Mutating a nanobody against an AlpA family phage regulatory protein

The starting design is a 125-residue nanobody aimed at an AlpA family phage regulatory protein from Dyella monticola. All structures and binding effects here are computed, not measured.

Target sequence: MTLPVYVRAADIYTNRKANKIGLLPISRSTWWEWVSAGKAPKPIKLSSRVTAWRTAEVLAFAESQSGVGA

Starting nanobody, numbered sequentially rather than by an antibody scheme: QVQLVESGGGSVQAGGSLRLSCVASGDILSIISKGWFRQAPGKEREGVAALLLALRVAYYADSVKGRFTVSLDNAKNTVYLQMNSLKPEDTALYYCAARNRLRRDFLSPENYAYWGQGTQVTVSA

Here is the predicted structure of the unmutated complex.
Amino acid sequence: MTLPVYVRAADIYTNRKANKIGLLPISRSTWWEWVSAGKAPKPIKLSSRVTAWRTAEVLAFAESQSGVGA
Amino acid sequence: QVQLVESGGGSVQAGGSLRLSCVASGDILSIISKGWFRQAPGKEREGVAALLLALRVAYYADSVKGRFTVSLDNAKNTVYLQMNSLKPEDTALYYCAARNRLRRDFLSPENYAYWGQGTQVTVSA
């Protein structure tokens, strides 16, 4: 498997109701909260209906959050 | 809290195959990646293979690329290590490990928080 260039929000947050592990152990509402506050990587509109993030930026962001956890 | 139990170890002749299994229990939805590590007598524990669960991306040590494959069965909370074309140098105690934080290095043992007790793999000439 190769790393995709883009990921969608559903790949990023963890959905406990759906038993789906994301890139981060956070909820959907937390992810969108971070996006709206400017703390998460900027989204990219691939189309009017498709919002995505560059995978590399999400991974770098995830690593920076590991250093903040306490 | 996460518990990991390895199985599938054993003795084989060089060129043979084994499949290791690692079953996870506990707070498994908090786990971001799982890995396989090994330690031979007199050597330090080293990373063999790892899996980034959300994207199913695998990472391999150079010494095992093309011979070992990591895979996931979500329904059973099980990660597998298929080991083909085994060599005497692959003889080691194999550990399953998991972490709930993402770091850039997937094959460094110091980045993993949860460990199984290990399963022995012995490859004779």

All three binding loops meet the target. In CDR1, Asp27 forms a salt bridge with target Arg16, while Leu29 and Ile32 lie along the target's surface between Arg16 and Pro25. CDR2 rests against target Leu3, Pro4, Val7 and the loop from Ile21 to Leu23. CDR3 meets the helix bearing target Leu59, Ala62, Glu63 and Ser66. Each step mutates the parent, the best nanobody so far, and is judged against it.

Step 1. Asp27 pairs with target Arg16, Val57 touches target Leu3, and Arg101 hydrogen-bonds to the backbone of target Ser66. Taken together, are Asp27→Gln, Val57→Ile and Arg101→Lys positive, negative or null for affinity? Prediction: negative, most likely. Gln27 has no lasting contact, Ile57 keeps Leu3, and Lys101 only grazes Ser66. The lost polar bonds may be responsible, but no single mutation can be blamed.

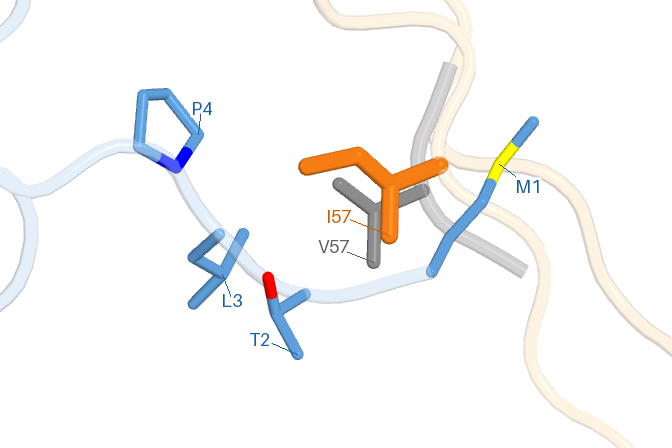
Val57→Ile beside target Met1 to Pro4, with the old side chain gray, the new one orange and target residues blue. The close-ups each come from a single predicted structure, whose polar contacts are dashed; some don't hold up in repeat predictions, and the text doesn't count them.

Step 2. Arg56 in CDR2 only brushes target Met1. If the binder carried Arg56→Ile, would binding get stronger? Prediction: no, it would stay about the same. Isoleucine is equally peripheral, and binder Arg104 loses its packing against target Glu63 without evident cost.

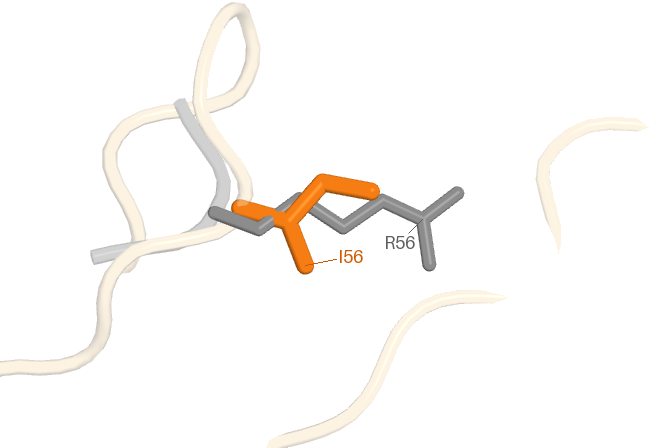
Arg56→Ile, with no target residue near enough to draw.

Step 3. Arg101 rests on target Ser66 and bonds to its backbone. Does Arg101→Ser help or hurt? Prediction: neither. Serine keeps the packing without the hydrogen bond, suggesting that the bond is worth little.

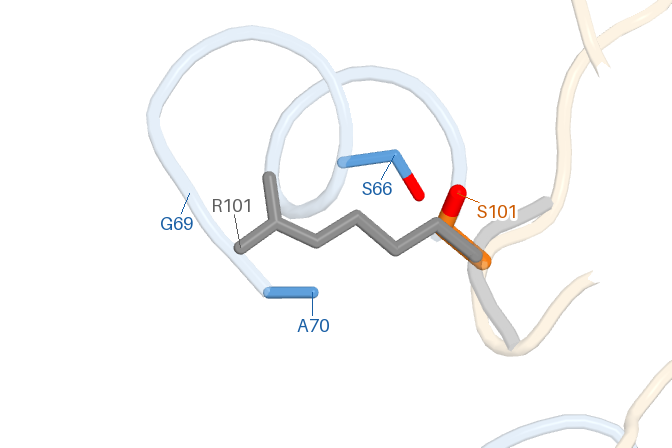
Arg101→Ser near target Ser66, Gly69 and Ala70.

Step 4. Arg101→Gly removes the same side chain, Ser66's neighbor, entirely. What does that do to the interaction? Prediction: nothing notable. Glycine scarcely reaches target Ser66, so this side chain seems dispensable. That shifts suspicion for step 1 toward positions 27 and 57, although lysine is untested alone.

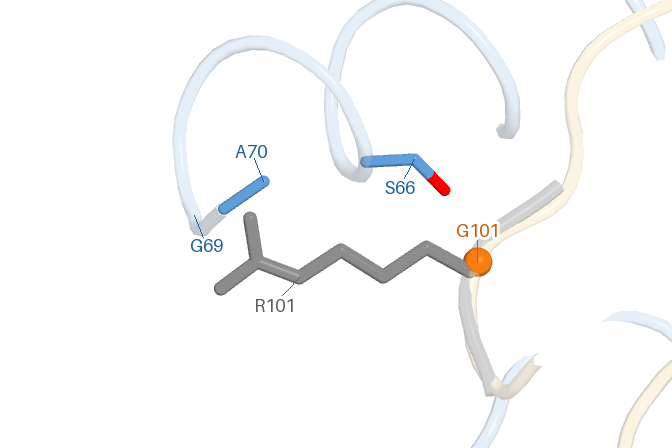
Arg101→Gly near target Ser66, Gly69 and Ala70.

Step 5. Ala54 in CDR2 sits against target Gly22 and Leu23. Does Ala54→Val make a better, worse or equivalent binder? Prediction: a worse binder. Valine adds target Asp11, but binder Asp27 loses its salt bridge and Ile32 loses target Leu24 and Pro25. The branched side chain probably crowds a close fit and shifts the nanobody.

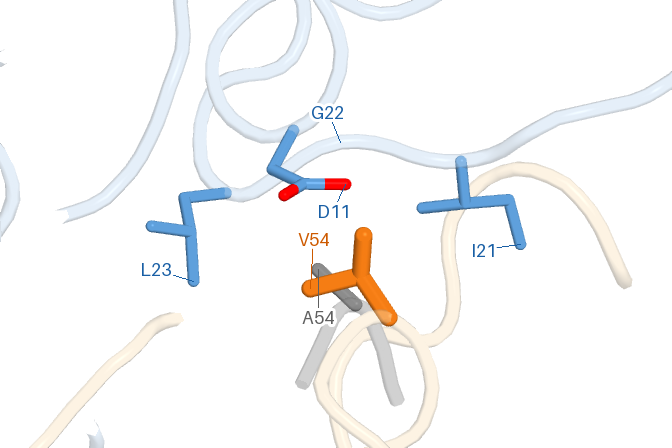
Ala54→Val among target Asp11, Ile21, Gly22 and Leu23.

Step 6. Ala54→Leu puts a longer side chain at that same contact with target Gly22 and Leu23. Is it positive, negative or null for affinity? Prediction: strongly negative, most likely. No reliable bound arrangement emerges. With valine, this suggests that the target loop leaves room for little more than a methyl group.

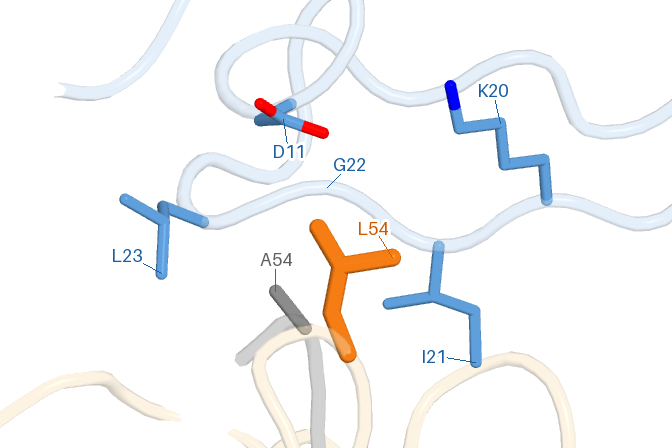
Ala54→Leu beside target Asp11 and Lys20 to Leu23.

Step 7. Leu102 in CDR3 lies on target Leu59 and Ala62. With Leu102→Met, would binding get stronger? Prediction: yes, it would. Methionine keeps both contacts, reaches target Glu63 and gains a backbone hydrogen bond with target Ser66, though binder Ile32 leaves target Leu24 and Pro25. A flexible, unbranched hydrophobic chain may settle better along the helix. This variant becomes the parent.

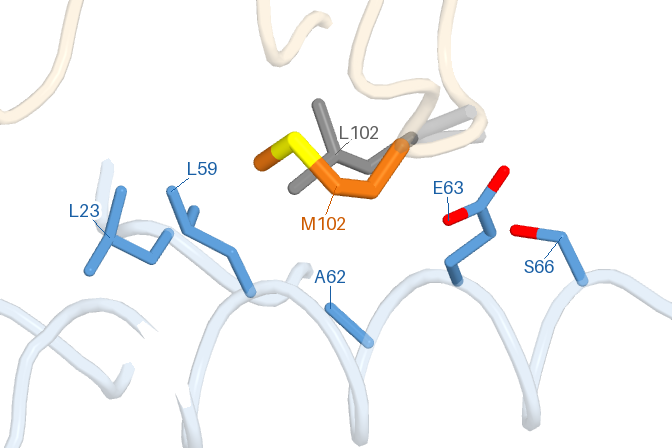
Leu102→Met with target Leu23, Leu59, Ala62, Glu63 and Ser66.

Step 8. Leu29 in CDR1 nestles against target Arg16, Asn19 and Ile21. Does Leu29→Gln help or hurt? Prediction: it hurts. Glutamine stays on Arg16 and hydrogen-bonds to Asn19, but gives up Ile21. The new bond apparently cannot repay the lost hydrophobic packing.

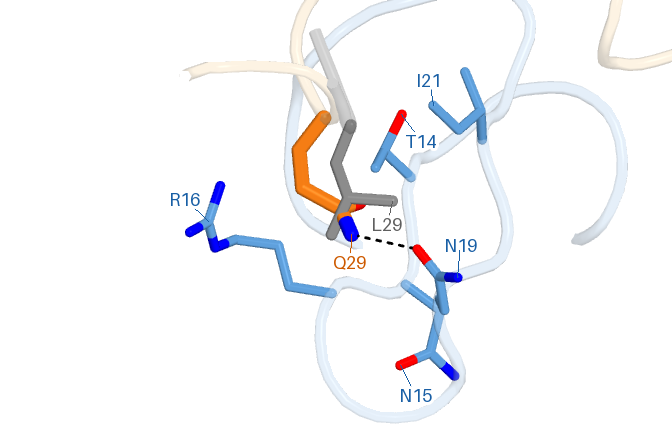
Leu29→Gln near target Thr14, Asn15, Arg16, Asn19 and Ile21.

Step 9. Ile31 in CDR1 makes only glancing contact with target Ile21. What does Ile31→Phe do to the interaction? Prediction: nothing notable; the interaction holds. The ring also just skims Ile21, so its bulk seems to find nothing to cover.

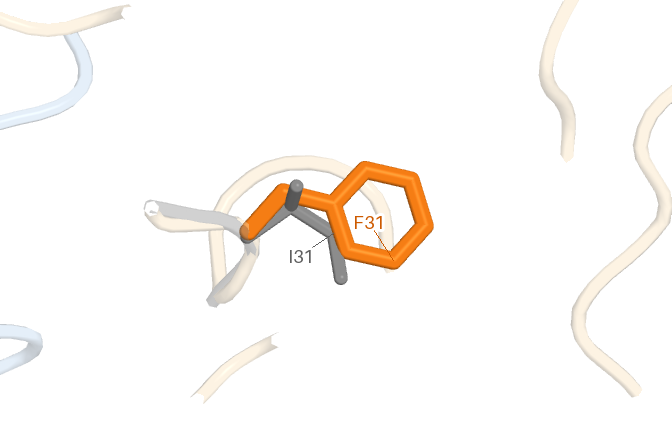
Ile31→Phe, with no target residue near enough to draw.

Step 10. Leu29→Asp places a negative charge where leucine meets target Arg16, Asn19 and Ile21. Better binder, worse binder or equivalent? Prediction: a much worse binder. Asp29 forms a salt bridge with Arg16, and binder Asn74 gains a backbone hydrogen bond with Asn19. However, Asp27 loses its own bridge, and position 29 no longer packs against Asn19 or Ile21. As with glutamine, polarity seems a poor trade here, and a charge is especially costly to strip of water.

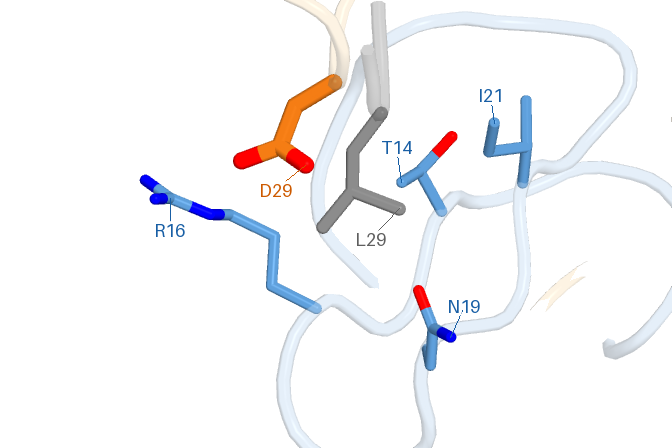
Leu29→Asp near target Thr14, Arg16, Asn19 and Ile21.

Step 11. Ile28 grazes target Ile21, Leu53 presses against it, and Ala58 has no consistent contact. Are Ile28→Val, Leu53→Ile and Ala58→Pro together positive, negative or null for affinity? Prediction: positive, most likely. Val28 and Ile53 behave like their predecessors, while Pro58 reaches target Met1. That contact, or stiffening of CDR2 by proline, could help, but the credit cannot be divided. All three pass into the parent.

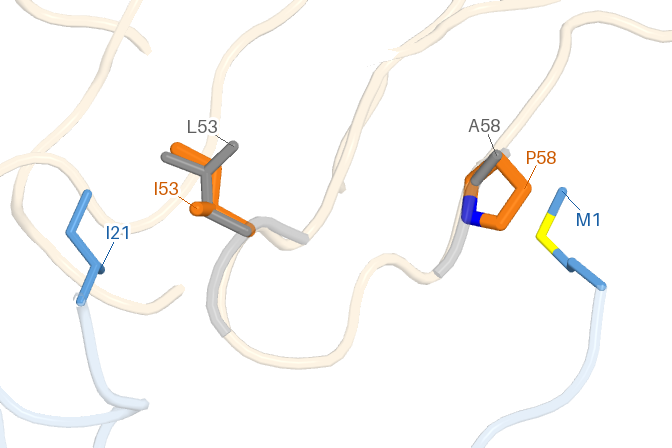
Leu53→Ile and Ala58→Pro with target Met1 and Ile21.

Step 12. Ser30 in CDR1 lies at the edge of target Arg16. With Ser30→Asp, would binding get stronger? Prediction: no, it would stay about the same. Asp30 gains a salt bridge with Arg16 as Asp27 loses one, apparently an even exchange.

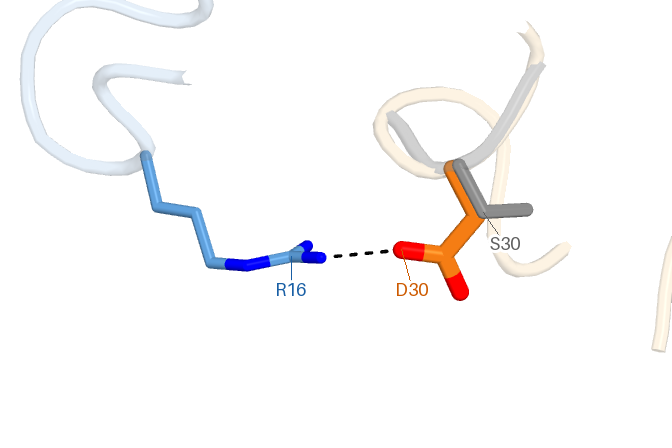
Ser30→Asp beside target Arg16.

Step 13. Arg99 in CDR3 has no persistent contact with the target. Does Arg99→Met help or hurt? Prediction: it helps. Methionine makes no steady contact either, but binder Arg104 now rests on target Leu59. The contacts at position 99 do not explain the gain; an indirect effect on the loop's shape is possible. Met99 joins the parent.

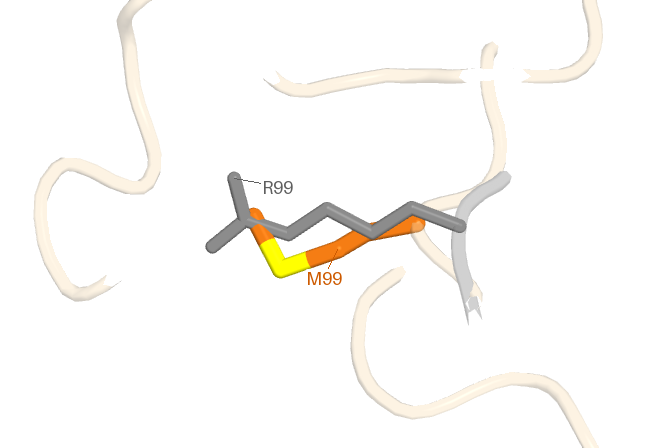
Arg99→Met, with no target residue near enough to draw.

Step 14. Ala54 adjoins target Gly22 and Leu23, Arg56 brushes target Met1, and Met102 lies along the target helix from Leu59 to Ser66. What do Ala54→Leu, Arg56→Met and Met102→Leu do to the interaction? Prediction: they loosen it greatly. The model finds no dependable placement. Leu54 is the main suspect, since it does this alone in step 6, and undoing step 7 may add to the loss.

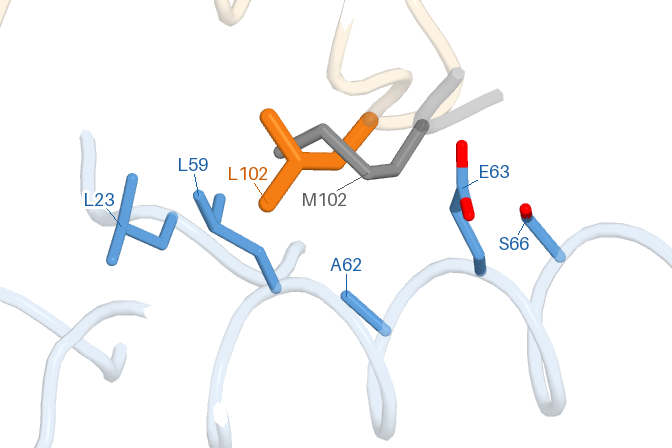
Met102→Leu with target Leu23, Leu59, Ala62, Glu63 and Ser66.

Step 15. Val28 skims target Ile21, Leu55 sits among target Pro4, Val7, Asp11 and Leu23, and Val57 touches target Thr2 and Leu3. Do Val28→Ser, Leu55→Glu and Val57→Pro make a better, worse or equivalent binder? Prediction: a far worse binder. No trustworthy complex results. Glutamate would bring charge into a largely hydrophobic site beside acidic Asp11, and proline could distort CDR2, but neither is tested separately.

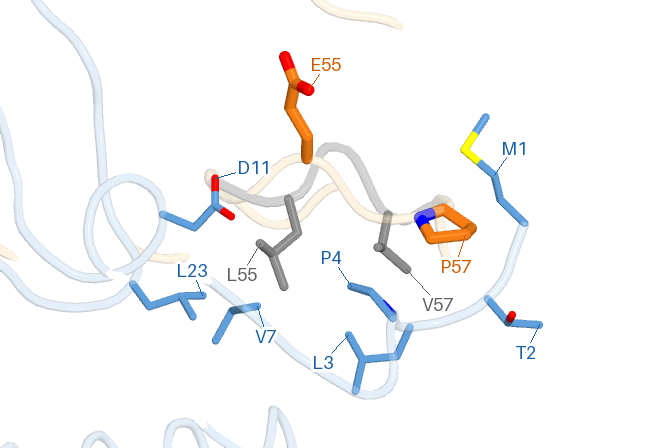
Leu55→Glu and Val57→Pro, laid onto the parent's pose, with target Met1 to Pro4, Val7, Asp11 and Leu23.

Step 16. Ile31 still has only a light touch on target Ile21. Is Ile31→Thr positive, negative or null for affinity? Prediction: null, most likely. Threonine's contact is just as faint. With a large aromatic and a small polar residue both tolerated, this position appears to contribute little.

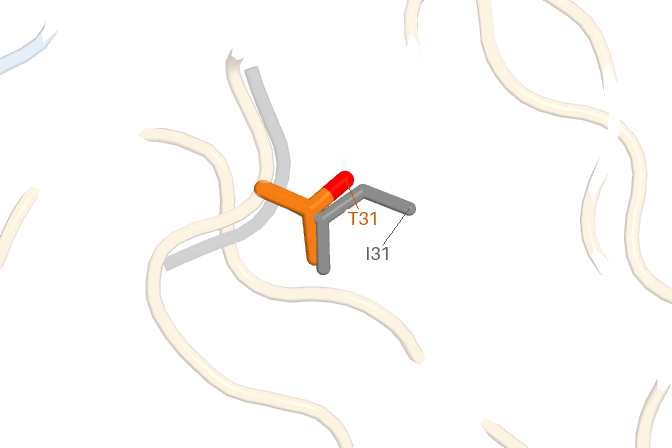
Ile31→Thr, with no target residue near enough to draw.

Step 17. Leu55 occupies the site formed by target Pro4, Val7, Asp11 and Leu23. With Leu55→Trp, would binding get stronger? Prediction: no, it would weaken sharply. Tryptophan keeps those neighbors and adds target Leu3, and binder Leu29 regains target Ile21, but binder Pro58 leaves target Met1. The ring is probably too large to fit without displacing CDR2, so extra contacts need not mean a better fit.

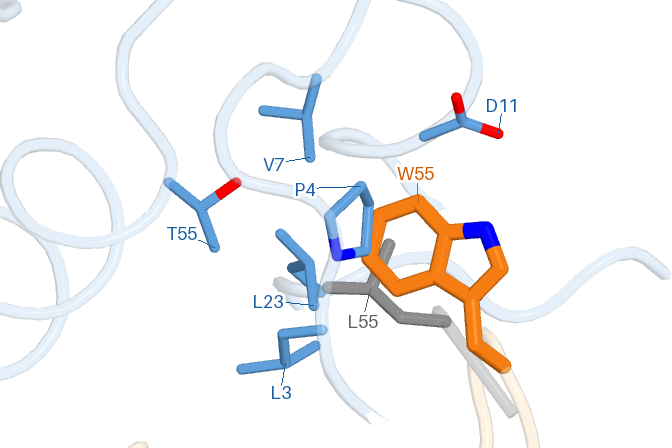
Leu55→Trp among target Leu3, Pro4, Val7, Asp11, Leu23 and Thr55.

Step 18. Arg103 in CDR3 leans on target Glu63 and hydrogen-bonds to target Ser66. Does Arg103→Tyr help or hurt? Prediction: neither. Tyrosine loses the bond and hardly meets Glu63, suggesting that these contacts add little. The parent stays unchanged.

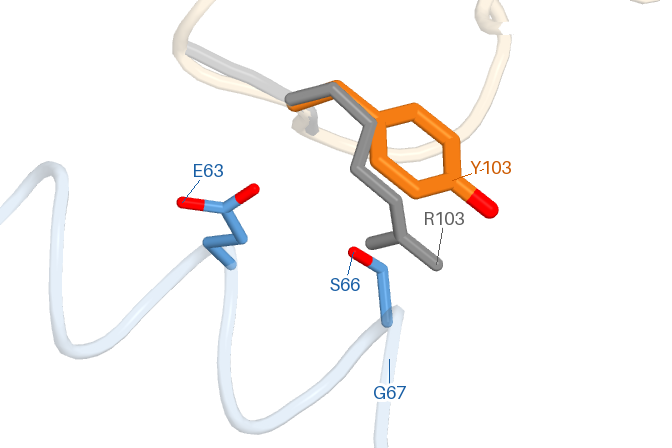
Arg103→Tyr near target Glu63, Ser66 and Gly67.

The best design overall comes from step 13 and carries Ile28→Val, Leu53→Ile, Ala58→Pro, Arg99→Met and Leu102→Met. It is predicted to bind far better than the start, with a confidently modelled interface.

Final nanobody: QVQLVESGGGSVQAGGSLRLSCVASGDVLSIISKGWFRQAPGKEREGVAALLIALRVPYYADSVKGRFTVSLDNAKNTVYLQMNSLKPEDTALYYCAAMNRMRRDFLSPENYAYWGQGTQVTVSA

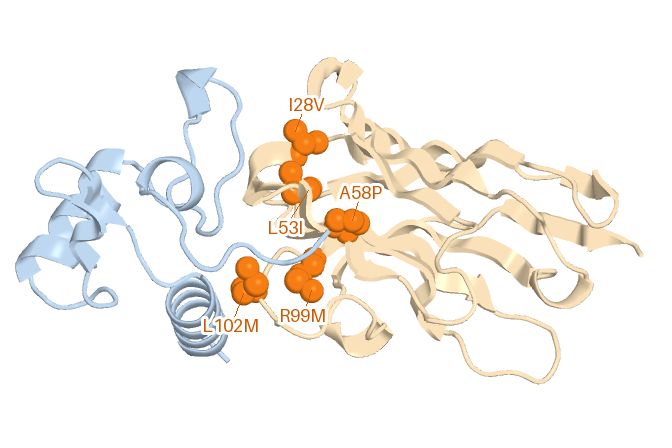
The whole final complex, with the target pale blue, the binder pale orange and side chains that differ from the start as orange spheres.

The predictions favor a closely fitted, hydrophobic CDR2. Binder position 54 needs to stay as small as alanine against target Gly22 and Leu23, and position 55 suits leucine against target Pro4, Val7 and Leu23. Around them, binder Leu52, Ile53, Val57 and Pro58 cover target Leu23, Ile21 and the N-terminus. In CDR1, position 29 favors hydrophobic leucine beside target Arg16 and Asn19, whereas Asp27's salt bridge is absent from the final interface. In CDR3, methionine is favored at 102 along the target helix and, probably indirectly, at 99, while Arg104 pairs with target Glu63. Binder positions 30, 31, 56, 101 and 103 tolerate the replacements tried.

The predictions argue against extra bulk at 54 or 55, polar or charged residues at 29 and, less certainly, a negative charge at 55. On this target, a new hydrogen bond or salt bridge is not expected to make up for losing snug hydrophobic packing.